Interviewer: The target is a C-type cytochrome from Bacillales: MKKRWLIIPIASLFLVLSACNTSSNKSGDQQQKSSPQLSAEETLFQNHCATCHGGNLEGAFGPALQQTGKKYSKEQILEIIKNGKGSMPSQSFIPEADQEKLATWLSDKK

The starting minibinder is: SRHELERLLEYLERLADRTQRRIRRFQRDIAMYIRQLAREGGENEPLKRSIRFLIKMAIILIIIFIIIEIRIIQVEDALD

In silico complex, binder last:
Amino acid sequence: MKKRWLIIPIASLFLVLSACNTSSNKSGDQQQKSSPQLSAEETLFQNHCATCHGGNLEGAFGPALQQTGKKYSKEQILEIIKNGKGSMPSQSFIPEADQEKLATWLSDKK
Amino acid sequence: SRHELERLLEYLERLADRTQRRIRRFQRDIAMYIRQLAREGGENEPLKRSIRFLIKMAIILIIIFIIIEIRIIQVEDALD
């Protein structure tokens, strides 16, 4: 009889809808809460990629990335990030220097 | 047998927990990008496309989570 809480996912969906109307659209001083235990590249990955590709590069909706450097060059990875590929949308809203850091970091995964 | 149903229940509960954690990650990212879009005046089209994509994926995960929870209920009923 444990864990019959179907309402947890439904309540989570409602919270997303409520977040569209938050009053805190003007809070510029909390954006540097990156973890000190993560490198800059790992923080970028967790913020922009991990949701689809897994926090440990294991894959989810997107493919696993643990061996991306075997499959793609740095330049190919950068183009995929910038322009998208298949069902993965363009990530061109990420600053280009950060896209390059991600591409370099992923190209070392073999 | 009862033993096999108990193992299936444990598997389904772990699967539900993983799925719920993924849903929370999607919600966190969607909220972060919506705040970024609002700071940019609502006009970053690649960002809008990424938000719509994340919402679509989150809905699929929520449907999967509901299916898993229904299976859990069915297995619990079979154990009783």

All structures and binding effects discussed here come from computer modelling and are predictions rather than measurements.

What does Tyr33Asn do to the binder?

Designer: It is predicted to impair binding. Tyr33, on the binder's first helix, hydrogen-bonds to the target's His48 and rests against its Phe93. With asparagine, no reliable binding pose emerges. Asparagine can form hydrogen bonds too, but probably lacks the reach and ring surface to serve both partners.

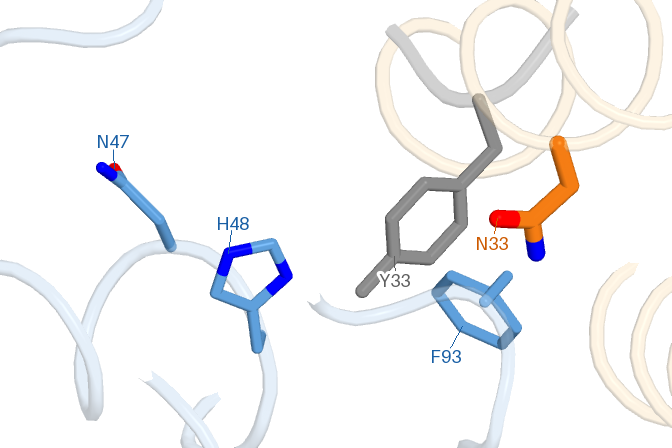
Tyr33Asn near target Asn47, His48 and Phe93, with the old side chain gray, the new one orange and target residues blue. Throughout, dashed lines are the polar contacts of just the one model drawn; only those that persist from model to model count as bonds in the text.

Interviewer: And Glu76Lys, on the second helix?

Designer: That is predicted to be neutral. Reversing the charge removes a salt bridge to the target's Arg4, the lysine finds no lasting partner, and the binder repositions. The bridge appears dispensable, as exposed charge pairs often are.

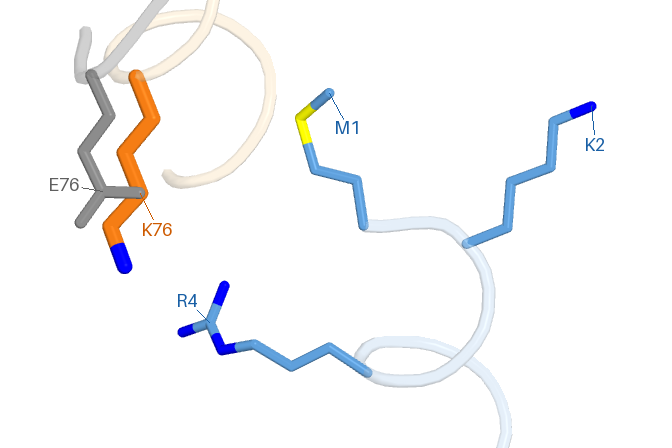
Glu76Lys with target Met1, Lys2 and Arg4.

Interviewer: How does Phe53Gln fare?

Designer: It underperforms in silico. Phe53, on the second helix, lies against the target's Pro89, and the glutamine version cannot be placed with confidence. Aromatic faces pair well with proline rings, and a flexible amide is likely a poor substitute.

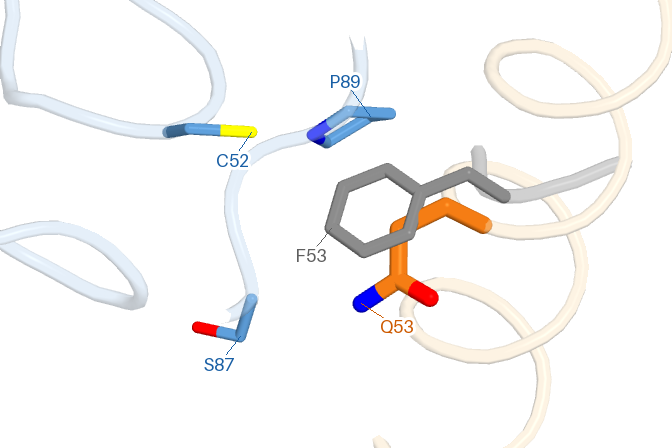
Phe53Gln with target Cys52, Ser87 and Pro89.

Interviewer: What about Arg24Gln?

Designer: The prediction is essentially unchanged. Neither side chain holds a contact with the target from this first-helix position, so the charge seems to matter little.

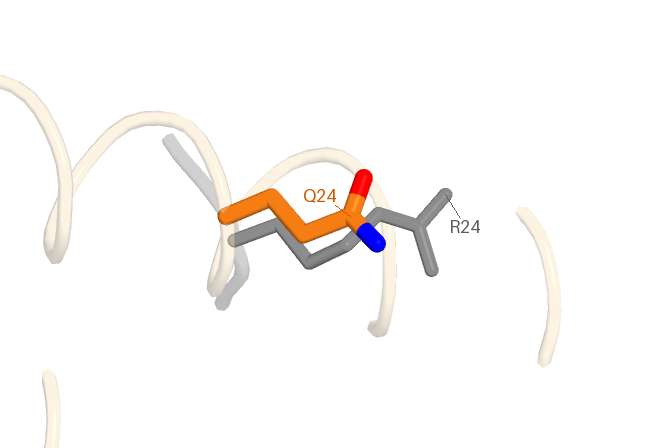
Arg24Gln, with no target residue near enough to be drawn.

Interviewer: What comes of Arg22Glu/Tyr33Asp/Ile60Gln?

Designer: The combination is computed to be unfavorable, and its pose is uncertain. In the template, still the starting design, Arg22 pairs with the target's Glu58, hydrogen-bonds to the Gly59 backbone and leans on Ala60. Glutamate there might repel Glu58. But the binder also gives up Tyr33's ring and Ile60's nonpolar contact with target Phe61, so the blame cannot be assigned.

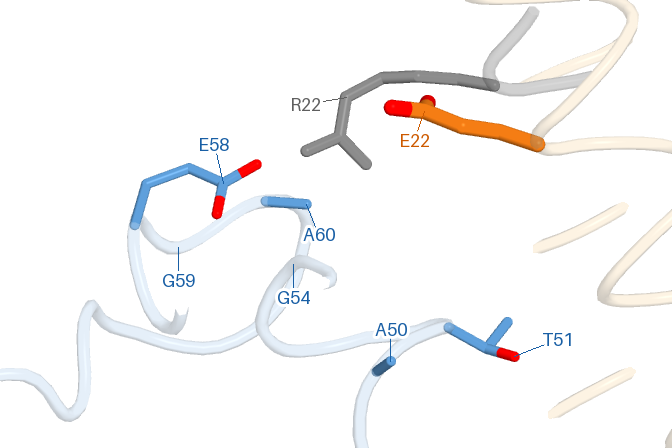
Arg22Glu with target Ala50, Thr51, Gly54, Glu58, Gly59 and Ala60.

Interviewer: What happens with Leu47Glu?

Designer: It is predicted to be strongly deleterious. Leu47, early in the second helix, sits against the target's Phe93, and with glutamate no dependable pose remains. Covering an aromatic ring with a carboxylate would strip water from the charge while offering little in return.

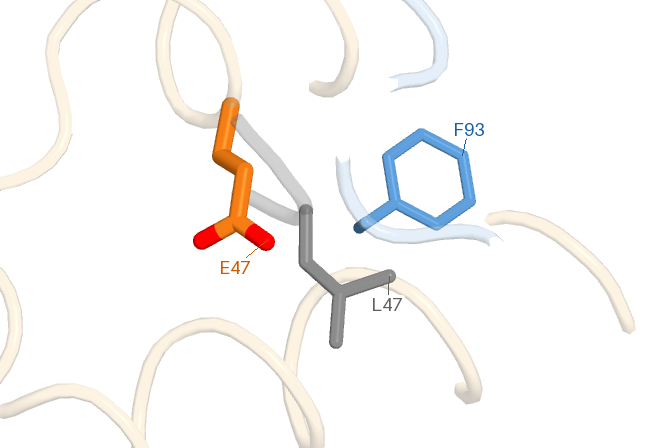
Leu47Glu with target Phe93.

Interviewer: And Gln27Glu/Asp29Phe, both on the first helix?

Designer: The pair underperforms in silico, with no convincing placement. The binder's Gln27 only grazes target Ser12, whereas Asp29 hydrogen-bonds to target Thr51. Phenylalanine cannot make that bond and may crowd the site, though the new charge at 27 could also contribute.

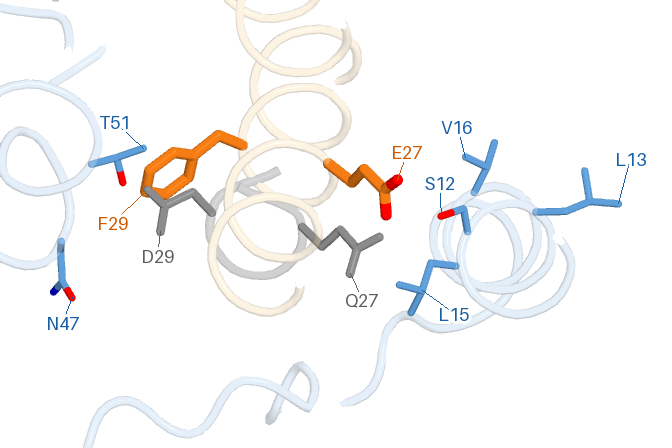
Gln27Glu/Asp29Phe with target Ser12, Leu13, Leu15, Val16, Asn47 and Thr51.

Interviewer: How about Gln27Gly/Pro46Met/Glu69Pro?

Designer: This is predicted to impair binding severely, and the pose becomes unreliable. The original contacts explain little: Gln27 brushes target Ser12, Pro46 brushes target Ser90, Ser92 and Phe93, and Glu69 has no regular partner. The damage may be to the fold, since glycine loosens helices and a proline within one breaks its backbone hydrogen bonding.

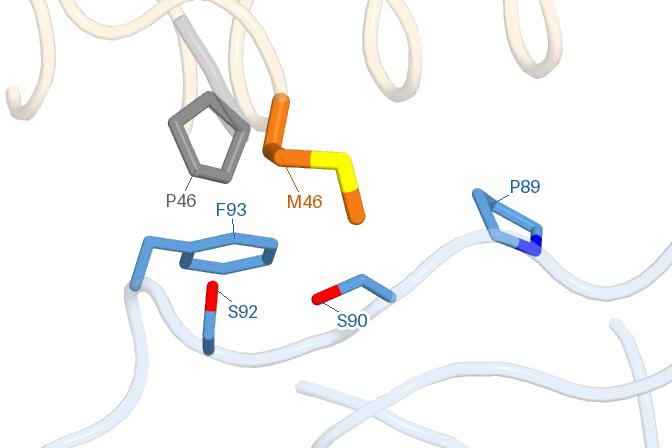
Pro46Met laid onto the template's pose, with target Pro89, Ser90, Ser92 and Phe93.

Interviewer: What is the effect of Arg39Gln?

Designer: It is computed to be neutral. The pose moves, but this first-helix position has no persistent target contact before or after, so the template stays as it is.

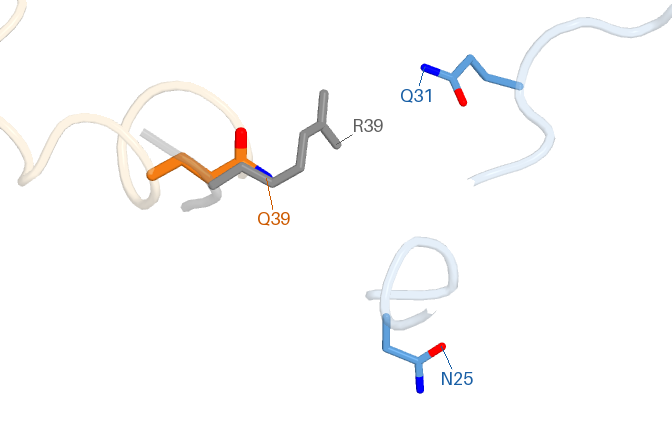
Arg39Gln with target Asn25 and Gln31.

Interviewer: What about Ile34Gln/Ser50Gln?

Designer: This design outperforms the template in silico and takes its place. On the second helix, Ser50 hydrogen-bonds to the backbone of target Ser90. Gln50 bonds to target Gln91 instead, while keeping the contact with Phe93. On the first helix, Gln34 just reaches target Ala19, where isoleucine has no stable contact. Glutamine's length may let it combine packing with a polar bond, but neither replacement can be credited alone.

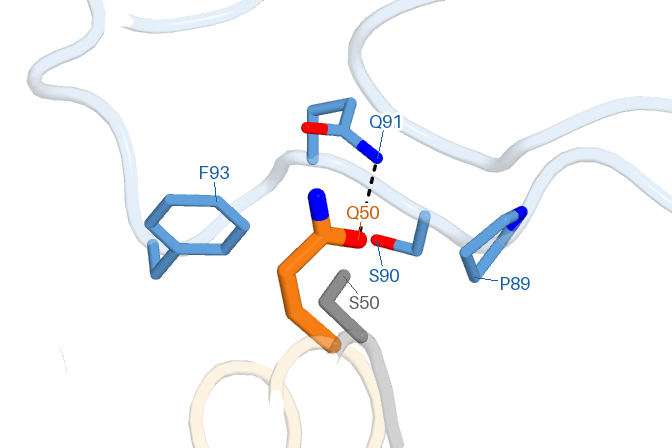
Ser50Gln with target Pro89, Ser90, Gln91 and Phe93.

Interviewer: How does Gln27Leu/Leu47Asn/Glu76Trp compare with that template?

Designer: It is computed to be highly unfavorable, leaving no trustworthy pose. In the template, Gln27 now rests on target Val16, Leu47 covers target Phe93, and Glu76 only skims target Lys3. A polar residue at 47 is the likeliest culprit, given the glutamate result, although the other two replacements may add to the loss.

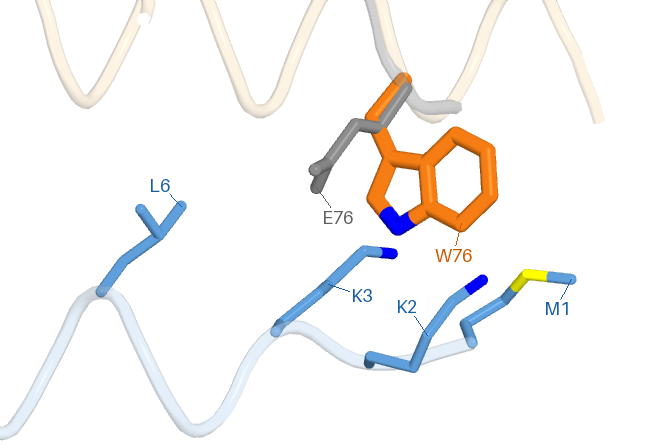
Glu76Trp laid onto the template's pose, with target Met1, Lys2, Lys3 and Leu6.

Interviewer: And Arg22Tyr/Arg24His/Leu47Phe?

Designer: That design underperforms in silico. Tyr22 settles against target Ala60 and Phe61, where arginine now only brushes Gly59 and Ala60. Position 24 trades a faint touch on target Ser12 for one on Leu13. Phe47 keeps the contact with target Phe93, and the binder's Pro46 joins it. However, the pose shifts and Gln50 loses its hydrogen bond to target Gln91, which may outweigh the added packing.

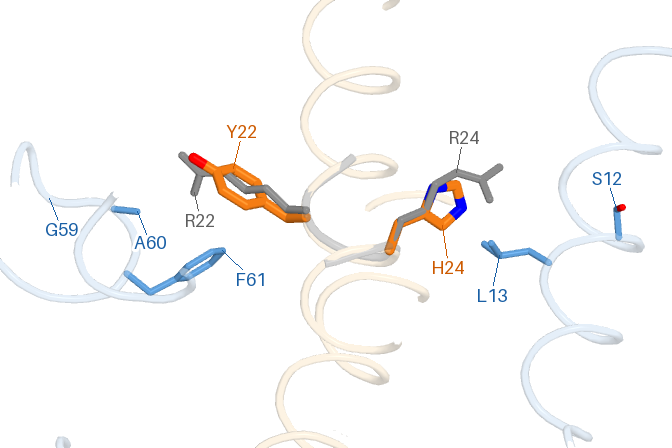
Arg22Tyr/Arg24His with target Ser12, Leu13, Gly59, Ala60 and Phe61.

Interviewer: What does Arg22Val/Phe53His/Glu76Tyr do?

Designer: It is predicted to be deleterious. Val22 gives up arginine's light contacts, His53 still lies on target Pro89, and Tyr76 grazes target Lys2 as well as Lys3. The binder even gains packing, from Pro46 onto Phe93 and from Met57 onto Cys52. The contacts do not explain the decline, though histidine's smaller, more polar ring may suit the proline less well.

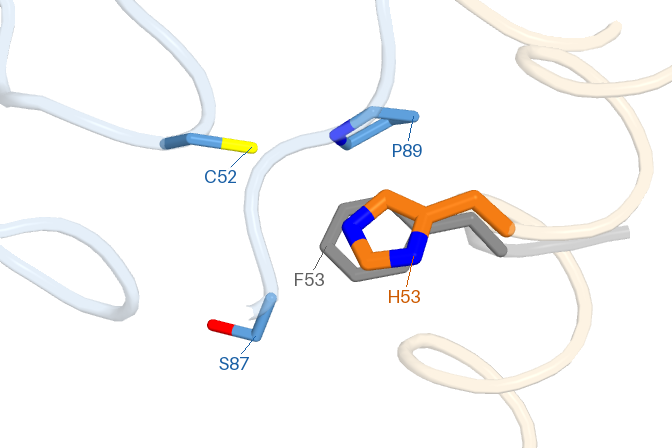
Phe53His with target Cys52, Ser87 and Pro89.

Interviewer: What about Met57Leu?

Designer: This is predicted to improve binding greatly, and it becomes the template. Both side chains reach from the second helix to the target's Phe61, so the partner is unchanged, but the pose adjusts. Leucine is branched and less flexible than methionine, and it may fit the ring more snugly at a smaller cost in lost motion.

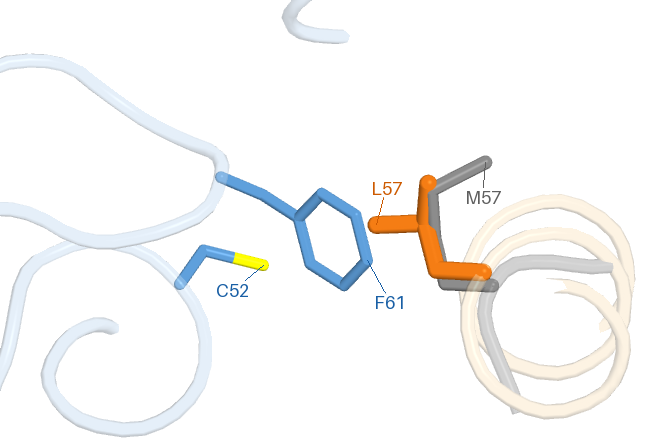
Met57Leu with target Cys52 and Phe61.

Interviewer: How does Leu47Ala/Ile60Phe/Leu61Ile fare?

Designer: It underperforms by a wide margin in silico, with no well-defined pose. The binder's Leu47 covers target Phe93, while Ile60 and Leu61 meet target Phe61. All three replacements are nonpolar, which suggests that shape matters too: alanine is short, phenylalanine is bulky, and isoleucine branches closer to the backbone than leucine. Their separate effects are unknown.

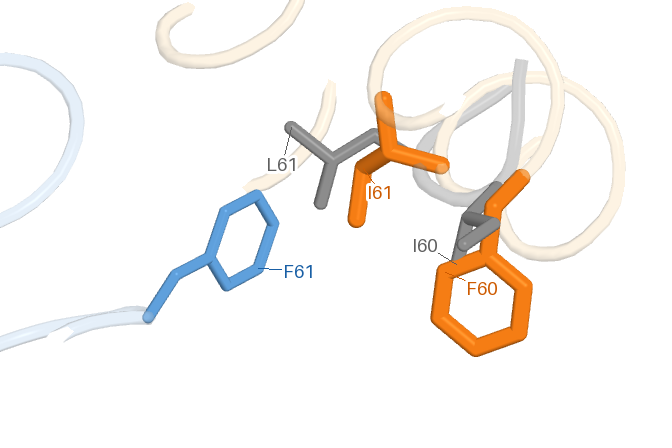
Ile60Phe/Leu61Ile with target Phe61.

Interviewer: And Glu10Asp/Gln34Arg/Leu57Met?

Designer: Together they are predicted to be strongly deleterious. Position 10 stays out of contact, and Arg34 adds only a light touch on target Cys20 to that on Ala19. Met57 still meets target Phe61, but the binder moves, losing Ile60's contact with that ring and a salt bridge from its Glu13 to target Arg4. Undoing the leucine plausibly accounts for much of this.

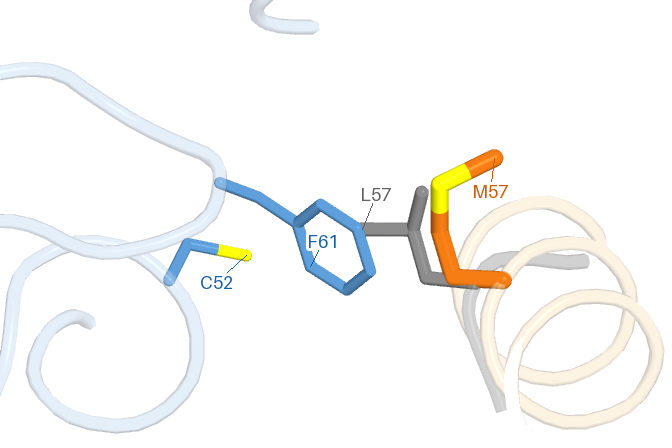
Leu57Met with target Cys52 and Phe61.

Interviewer: What comes of Asn44Asp/Leu57Phe/Ile73Val?

Designer: The set is computed to be unfavorable. Position 44, in the binder's loop, still skims target Phe93, and position 73 remains without a steady partner. Phe57 keeps the contact with target Phe61, but the pose changes and the Ile60 and Glu13 contacts again disappear. The binder's Arg25 gains a hydrogen bond to the target's Gln46 backbone and packing on Thr51, apparently too little to compensate. A larger residue at 57 may displace neighboring Ile60.

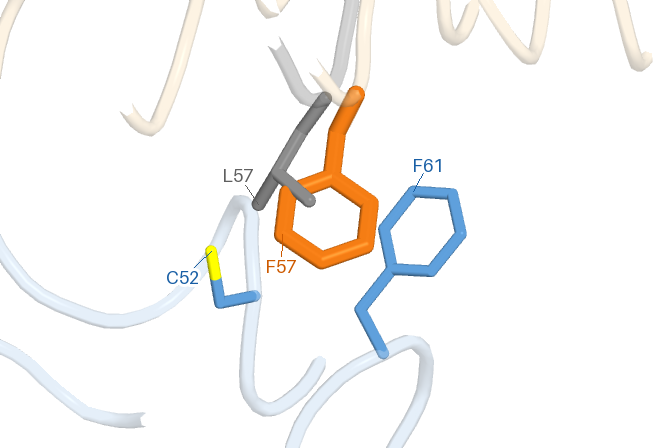
Leu57Phe with target Cys52 and Phe61.

Interviewer: What about Asp29Thr/Ile64Arg/Ile72Leu?

Designer: This is predicted to be beneficial, and all three replacements are kept. Thr29 preserves the hydrogen bond to target Thr51 and adds packing, which suits a side chain carrying both a hydroxyl and a methyl group. Arg64 newly brushes target Phe61, while position 72 stays clear of the target. As the pose shifts, the binder's Arg25 bonds to Gln46 and rests on Thr51, and its Met32 meets Asn47. Thr29 is an appealing explanation, but its effect is not isolated.

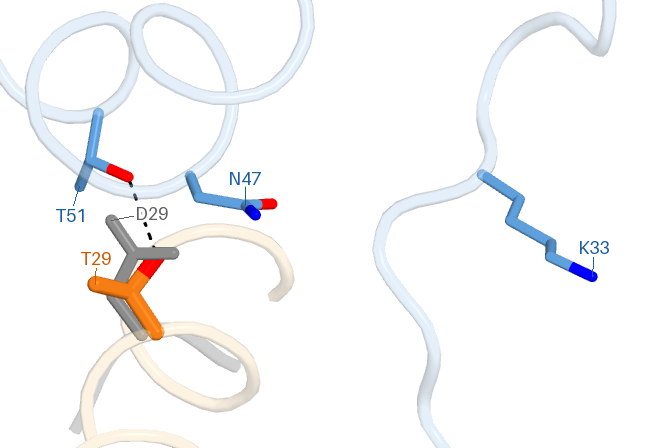
Asp29Thr with target Lys33, Asn47 and Thr51.

Interviewer: Which design is best overall?

Designer: That one, carrying Asp29Thr/Ile34Gln/Ser50Gln/Met57Leu/Ile64Arg/Ile72Leu. It far outperforms the start in silico, and its interface is predicted with confidence. Its sequence is: SRHELERLLEYLERLADRTQRRIRRFQRTIAMYQRQLAREGGENEPLKRQIRFLIKLAIILIIRFIIIEIRLIQVEDALD

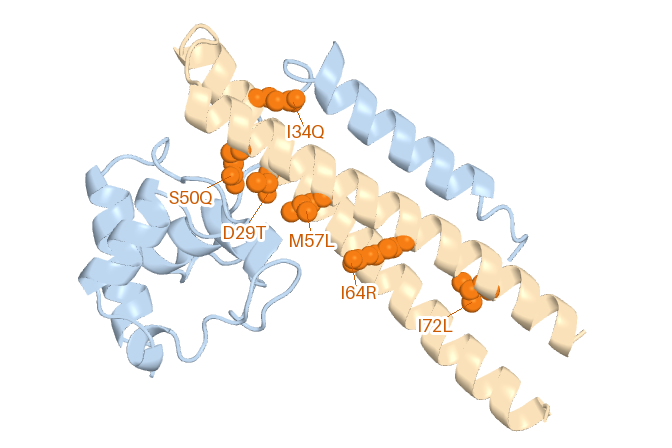
The whole final complex, with the target pale blue, the binder pale orange and side chains that differ from the start as orange spheres.

Interviewer: So what does this target want from a binder?

Designer: The predictions favor well-fitted nonpolar cover for the target's exposed rings. Its Phe61 is met by the binder's Phe26, Leu57, Ile60 and Leu61, with leucine clearly preferred to methionine at 57. Its Pro89 takes an aromatic residue, Phe53. Its Phe93 takes Leu47 and Tyr33, and that tyrosine also bonds to target His48.

Around these, the favored design has side chains that both pack and hydrogen-bond: Thr29 to target Thr51, Arg25 to Gln46 and Thr51, and Gln50 to Gln91 and Phe93. Nearer the target's N-terminus, the binder's Gln27 and Gln34 bond to the backbone of Ser12 and Ala19, while Ile62, Phe65 and Ile73 cover a hydrophobic stretch from Trp5 to Val16.

The predictions argue against charge at binder position 47 and against trading the rings at 33 and 53 for amides. More tentatively, they disfavor extra bulk at 57 and 60 and helix-breaking residues within the helices. Positions 24, 39 and 76 each tolerate a change of charge, and so appear to carry little of the interface.